The target, a bacterial 3-deoxy-D-manno-octulosonate 8-phosphate phosphatase: MSLRVKNPQVEEKLKDIKLVIFDVDGVMTDGSAYFSDEGLAMKAFSMRDGFGFVMGKAAGLDFAVITGNVVELLKRRLEKFKIDRIKGGHFRKTGYFQEILDETGFSPEQTVYIGDDLFDIPVLRSVGVSMAPSDAHEEVLAMVDVVIETPGGHGVIREAVEAIVKAKGLWEDVLLRIEGDEAGGL

The starting design, a 67-residue minibinder: HKSIEELILEKEEEEFLEEIQKFRNILEKLYGKNSPRFKKALKGLKKFRRYMAKLWFGPLYEKYAEN

Structure prediction before any mutation:
Amino acid sequence: MSLRVKNPQVEEKLKDIKLVIFDVDGVMTDGSAYFSDEGLAMKAFSMRDGFGFVMGKAAGLDFAVITGNVVELLKRRLEKFKIDRIKGGHFRKTGYFQEILDETGFSPEQTVYIGDDLFDIPVLRSVGVSMAPSDAHEEVLAMVDVVIETPGGHGVIREAVEAIVKAKGLWEDVLLRIEGDEAGGL
Amino acid sequence: HKSIEELILEKEEEEFLEEIQKFRNILEKLYGKNSPRFKKALKGLKKFRRYMAKLWFGPLYEKYAEN
Repeated sequence: MSLRVKNPQVEEKLKDIKLVIFDVDGVMTDGSAYFSDEGLAMKAFSMRDGFGFVMGKAAGLDFAVITGNVVELLKRRLEKFKIDRIKGGHFRKTGYFQEILDETGFSPEQTVYIGDDLFDIPVLRSVGVSMAPSDAHEEVLAMVDVVIETPGGHGVIREAVEAIVKAKGLWEDVLLRIEGDEAGGL
Repeated sequence: HKSIEELILEKEEEEFLEEIQKFRNILEKLYGKNSPRFKKALKGLKKFRRYMAKLWFGPLYEKYAEN
């Protein structure tokens, strides 16, 4: 696990986390999009984050997305992991963050936000533990609680989830579910 | 000449195999390579591999669920 922890209280704060919120472009992806003559054709998503979603849910974590662009291919990918709280379409991410808190009933202290760019900073300031991938904007890297030593699109959410699960002392429980006959029940 | 779609799929396959190997290595370290508990854990990992392949690859999951 490759994390750079900038705040000594992070390990204790991670124990209280119930919700992981993330941006898509530059976090779940490397920021690339692939276009055809008919417009946006493809985005590449990291398979490592798929394992993160399954493991996180097994440990009792919920997930939500705040993105600048809500597209159908994103919704279809996340649906397979039962992640349906997807907000976006406008500049101000703080409104979407508040909507997610209102819908879930969680406090800001129970949330992690993973962001990579200047537009993420207001939400990053508001959460219990802020995180960024290693290739985030320099101003984001300077202000977050945790730098994940993995670039966007290479399993950033997976690394965040592992850190949370380990801090909660639930890592062995998740491993036991992988070992047992309940693989489909994760 | 590979298409961009083929390159993306190859990356996803590589990541999938790496993640399964990561779990195998963790279980081996935890239980010991020759232990009965590790052998049981490998059966569970095979079921988990199949489950993840179905979730991520959908119709193509047969290619990634095997061995």

The site on the target had a hydrophobic center formed by Met47, Phe51, Val54, Met55, Leu175 and Ile178. Around it lay basic Arg48, Arg77 and Arg158, and acidic Glu172 and Glu179. The binder covered this surface with two helices. All structures and changes in binding described here were predicted, not measured. Each mutant was built on the best design so far, called the working design, and compared with it.

The first mutant carried E19K, and predicted binding worsened sharply. In helix 1, binder Glu19 had rested against target Phe51 and formed salt bridges with Arg48 and Arg158. With lysine there, the binder could not be placed reliably, probably because a positive charge now faced two arginines. Glu19 was retained.

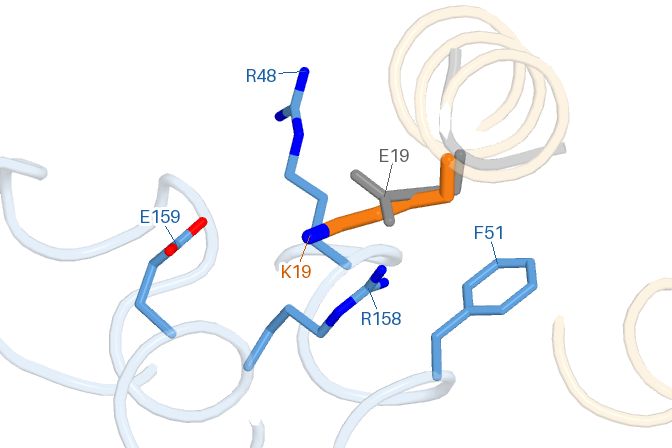
E19K laid onto the earlier design's pose, with the old side chain gray, the new one orange, and target Arg48, Phe51, Arg158 and Glu159 blue. Dashes in these pictures mark polar contacts in a single prediction; the text follows the consensus of the predictions, so the two can differ.

L30K pushed predicted binding far upward. Binder Leu30, in helix 1, had only grazed target Leu175, whereas lysine formed salt bridges with target Glu172 and Glu179. Reaching this acidic patch apparently outweighed the loss of a bridge between binder Glu15 and target Arg48. This mutant became the working design.

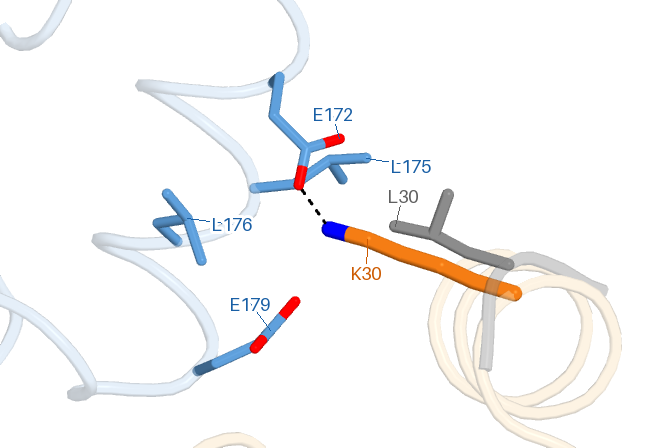
L30K with target Glu172, Leu175, Leu176 and Glu179.

For K11E, the computed verdict was much weaker binding. Binder Lys11, in helix 1, had hydrogen-bonded to the backbone of target Gly153. Glutamate, which cannot donate such a bond, found no lasting partner, and binder Ile8 also lost contact with target Ala44. Although the Glu15 bridge returned, the mutation was dropped.

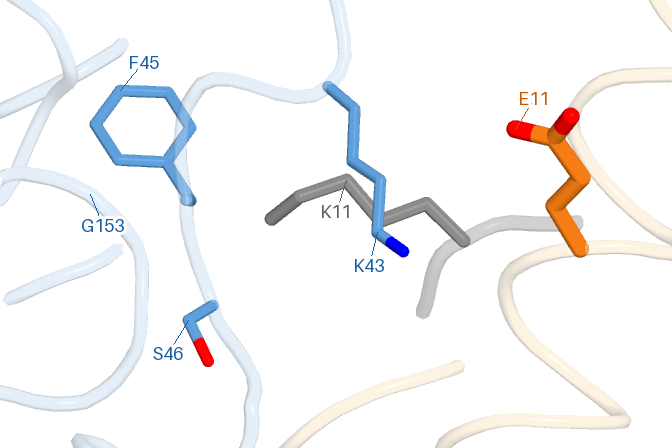
K11E with target Lys43, Phe45, Ser46 and Gly153.

With E18K, the binder's modelled hold became far looser. Binder Glu18, in helix 1, had paired with target Arg48, but lysine made no stable contact. Earlier in the helix, Glu5, Ile8 and Glu12 lost contacts too, suggesting that repulsion from the arginine disturbed this whole stretch. Glu18 stayed.

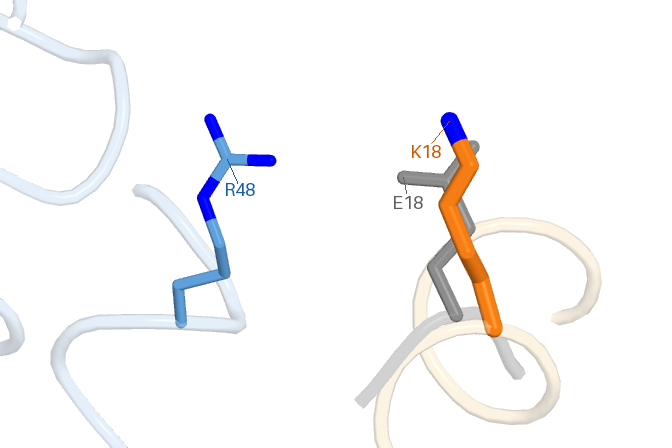
E18K beside target Arg48.

The next mutation was K22D, and predicted binding worsened. Binder Lys22, in helix 1, had sat near the like charge of target Arg158, so an acid might have seemed suitable. However, the short aspartate made no salt bridge and only brushed target Arg48, while binder Glu19 shifted its packing from Arg48 to Arg158. These changes did not clearly explain the loss. Lys22 was kept.

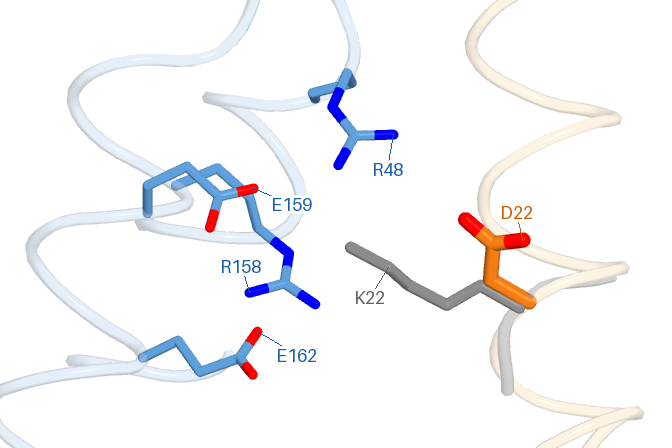
K22D with target Arg48, Arg158, Glu159 and Glu162.

Together, E5D, E15Y and L27M drove predicted binding far downward. In helix 1, binder Glu5 had touched target Met42, Leu27 had lain against target Glu179, and Glu15 had hydrogen-bonded to target Ser46 and the Met47 backbone. The mutant had no dependable placement and was discarded. A bulky tyrosine may have disrupted the polar contacts of Glu15, but the three effects could not be separated.

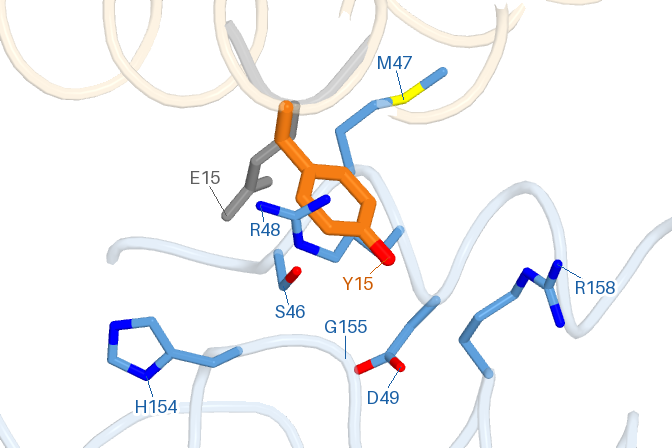
E15Y laid onto the earlier design's pose, near target Ser46, Met47 and Arg48.

The mutant combining E5L, I26W and Y51L was predicted to bind much more weakly than the working design. It altered three packing contacts: binder Glu5 and Ile26, in helix 1, had met target Met42 and Leu175 respectively, and binder Tyr51, in helix 2, had covered target Val54 and Leu186. Crowding by tryptophan or loss of the tyrosine ring could have contributed, but the resulting arrangement was too uncertain to tell. None was kept.

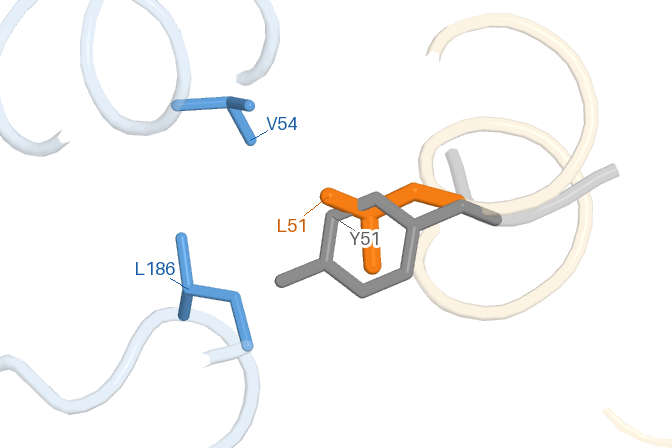
Y51L with target Val54 and Leu186.

E12K greatly loosened the computed hold. Binder Glu12, in helix 1, had formed a salt bridge with target Arg77. Lysine instead hydrogen-bonded to the target's Phe45 backbone and leaned on Met47, while binder Ile4 lost target Tyr34 and Met42, and binder Ile8 lost Ala44. A positive charge near Arg77 plausibly unsettled the start of the helix. The working design stood.

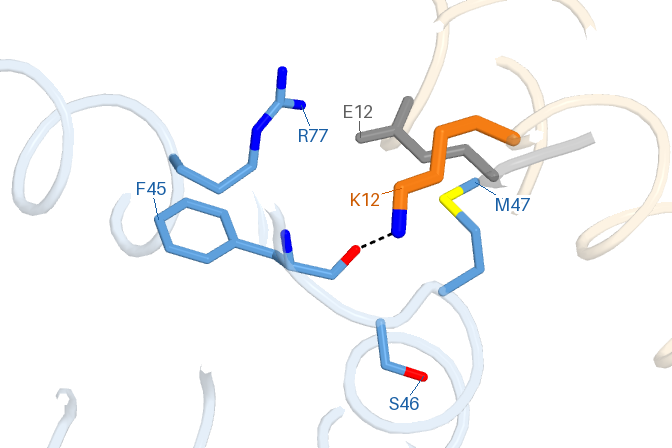
E12K with target Phe45, Ser46, Met47 and Arg77.

Next came F16L with L27F, both in helix 1, and predicted binding improved. Binder Leu16 preserved the contacts phenylalanine had made with target Met47 and Phe51. Binder Phe27 reached target Leu175 and Ile178 as well as Glu179, leucine's only partner. Elsewhere, binder Phe23 gained target Trp171 and Glu15 regained its bridge to Arg48, while Glu12 and Lys30 lost their bridges to target Arg77 and Glu179. A better hydrophobic fit was a plausible cause, though this mutant did not show which mutation supplied it. Both entered the working design.

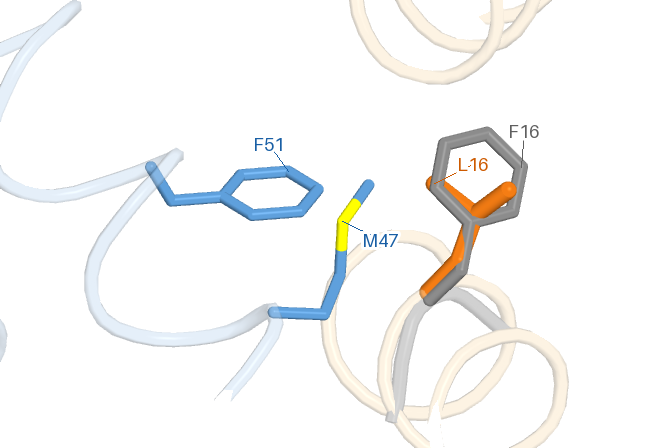
F16L with target Met47 and Phe51.

E12Q moved predicted binding essentially nowhere. By now binder Glu12 only skimmed target Phe45, Met47 and Arg77. Glutamine added a hydrogen bond to the Phe45 backbone and packed against Met47, perhaps offset by loss of the bridge from binder Glu15 to target Arg48. Lysine had made the same new contacts, which pointed to charge as its problem. The mutation was not adopted here.

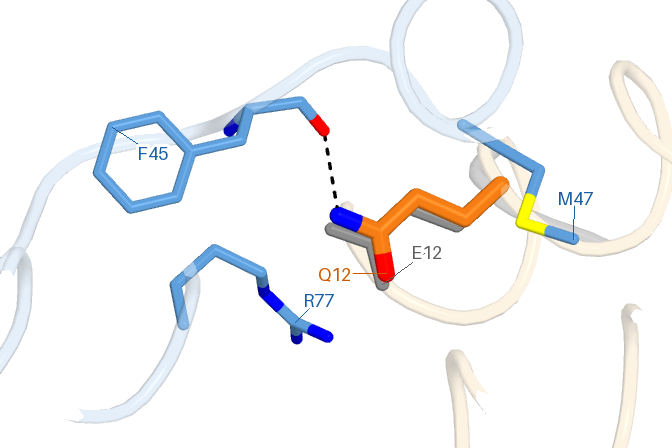
E12Q with target Phe45, Met47 and Arg77.

For R37I with K47I, the prediction was far weaker binding. In helix 2, binder Arg37 and Lys47 had formed salt bridges with target Glu179 and Asp181 respectively. Isoleucine can make neither, which probably explained why no convincing complex emerged, although the share of each remained unknown. Both basic residues stayed.

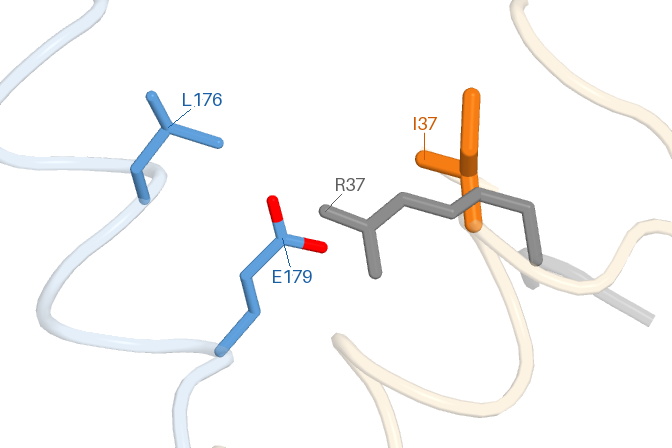
R37I laid onto the earlier design's pose, near target Leu176 and Glu179.

With L7E, E12Q and E66D, the modelled hold became tighter. Binder positions 7, in helix 1, and 66, in a loop, had no persistent target contact before or after. Gln12 again engaged the target's Phe45 backbone and Met47, binder Lys11 gained a hydrogen bond to target His154, and binder Phe57 reached Met47. Binder Glu15 and Met52 lost their packing against Met47, and Glu15 its salt bridge. Since E12Q alone had been neutral, the gain seemed to require at least one of the other mutations, for reasons the contacts left unclear. All three were carried forward.

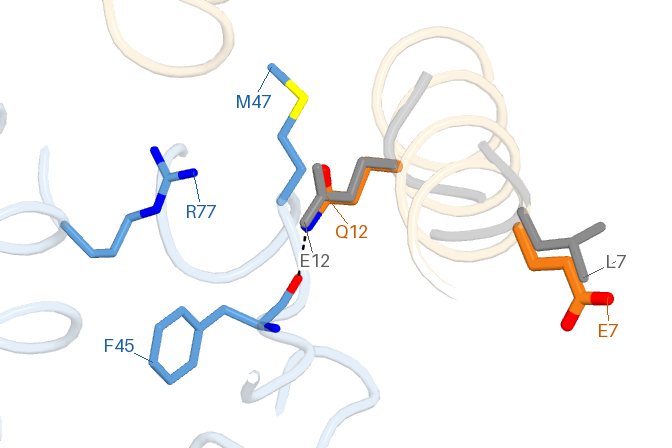
E12Q and L7E, with target Phe45, Met47 and Arg77.

The reversion F27L left predicted binding about level. Binder Leu27 kept contact with target Glu179 but gave up Leu175 and Ile178, while binder Glu5 picked up target Met42. The ring's extra contacts thus seemed dispensable, hinting that F16L had mattered more in the earlier pair, although the background had since changed. Phe27 remained.

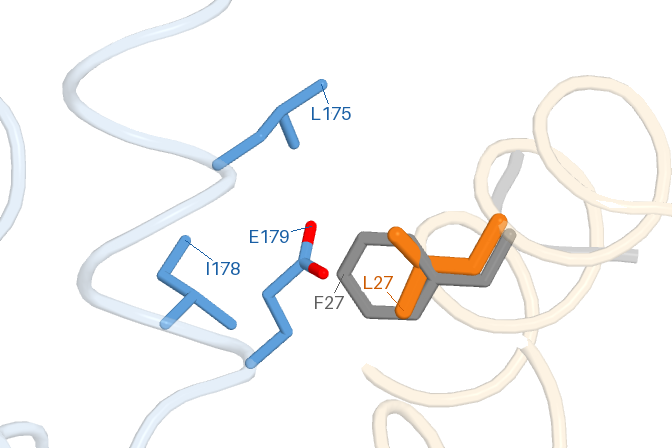
F27L with target Leu175, Ile178 and Glu179.

Y51M with M52Q weakened computed binding. In helix 2, binder Tyr51 had packed against target Val54 and Ala183 and hydrogen-bonded to the Leu186 backbone, whereas methionine only lay against Leu186. Binder Gln52 retained Met52's contacts with target Phe51 and Val54 but lost Gly50. Either losing the tyrosine or placing a polar amide on a hydrophobic surface could have been costly. Neither mutation was kept.

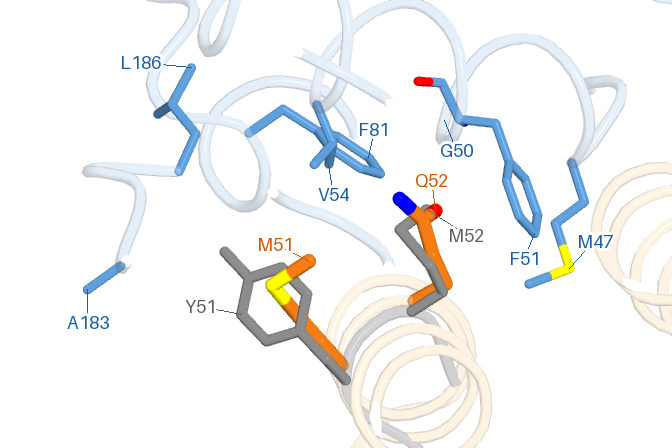
Y51M and M52Q near target Gly50, Phe51, Val54, Ala183 and Leu186.

The combination of I8R, K11F and L45F made the predicted hold much looser. In helix 1, binder Ile8 had rested on target Ala44 and Lys11 had hydrogen-bonded to target His154. In helix 2, binder Leu45 had scarcely reached target Ile178. The mutant lacked a trustworthy bound position, so added charge, a lost hydrogen bond and extra bulk all remained possible causes. It was set aside.

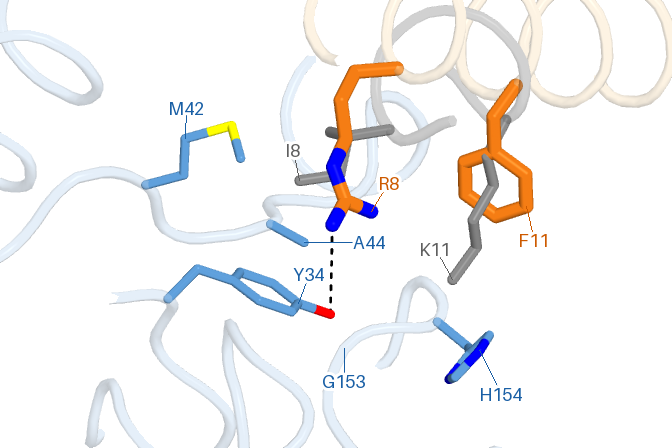
I8R and K11F with target Tyr34, Met42, Ala44, Gly153 and His154.

The best design overall, predicted to bind far better than the start, carried L7E, E12Q, F16L, L27F, L30K and E66D: HKSIEEEILEKQEEELLEEIQKFRNIFEKKYGKNSPRFKKALKGLKKFRRYMAKLWFGPLYEKYADN

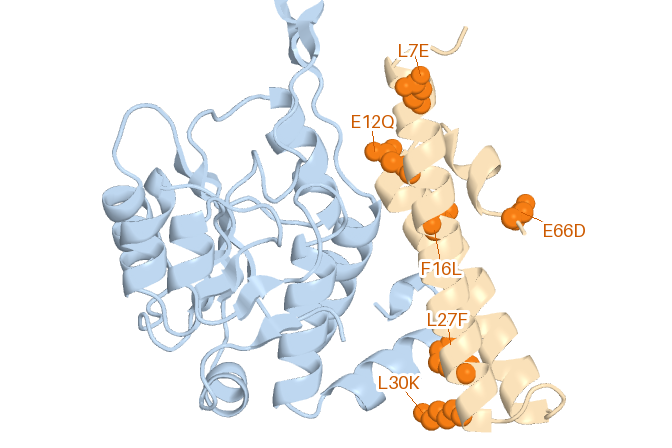
The whole final complex, with the target pale blue, the binder pale orange and the side chains that differ from the start as orange spheres.

The predictions favored a hydrophobic binder face bordered by charges complementary to the target's. Binder Leu16, Ile20, Phe23, Phe48, Tyr51, Met52 and Trp56 covered the center around target Met47, Phe51 and Val54, although several were never varied. Position 27 accepted leucine or phenylalanine. At the edges, the clearest preferences were for glutamate at binder positions 18 and 19, facing the target's Arg48 and Arg158 patch, and lysine at 30, facing target Glu172. Binder position 11 suited a hydrogen-bond donor such as lysine, and position 12 took glutamate or glutamine.

The predictions argued against lysine at binder positions 12, 18 or 19, glutamate at 11 and aspartate at 22. With less certainty, because the mutations came in groups, they also discouraged replacing Glu15, altering Tyr51 and Met52 together, or removing both positive charges at 37 and 47.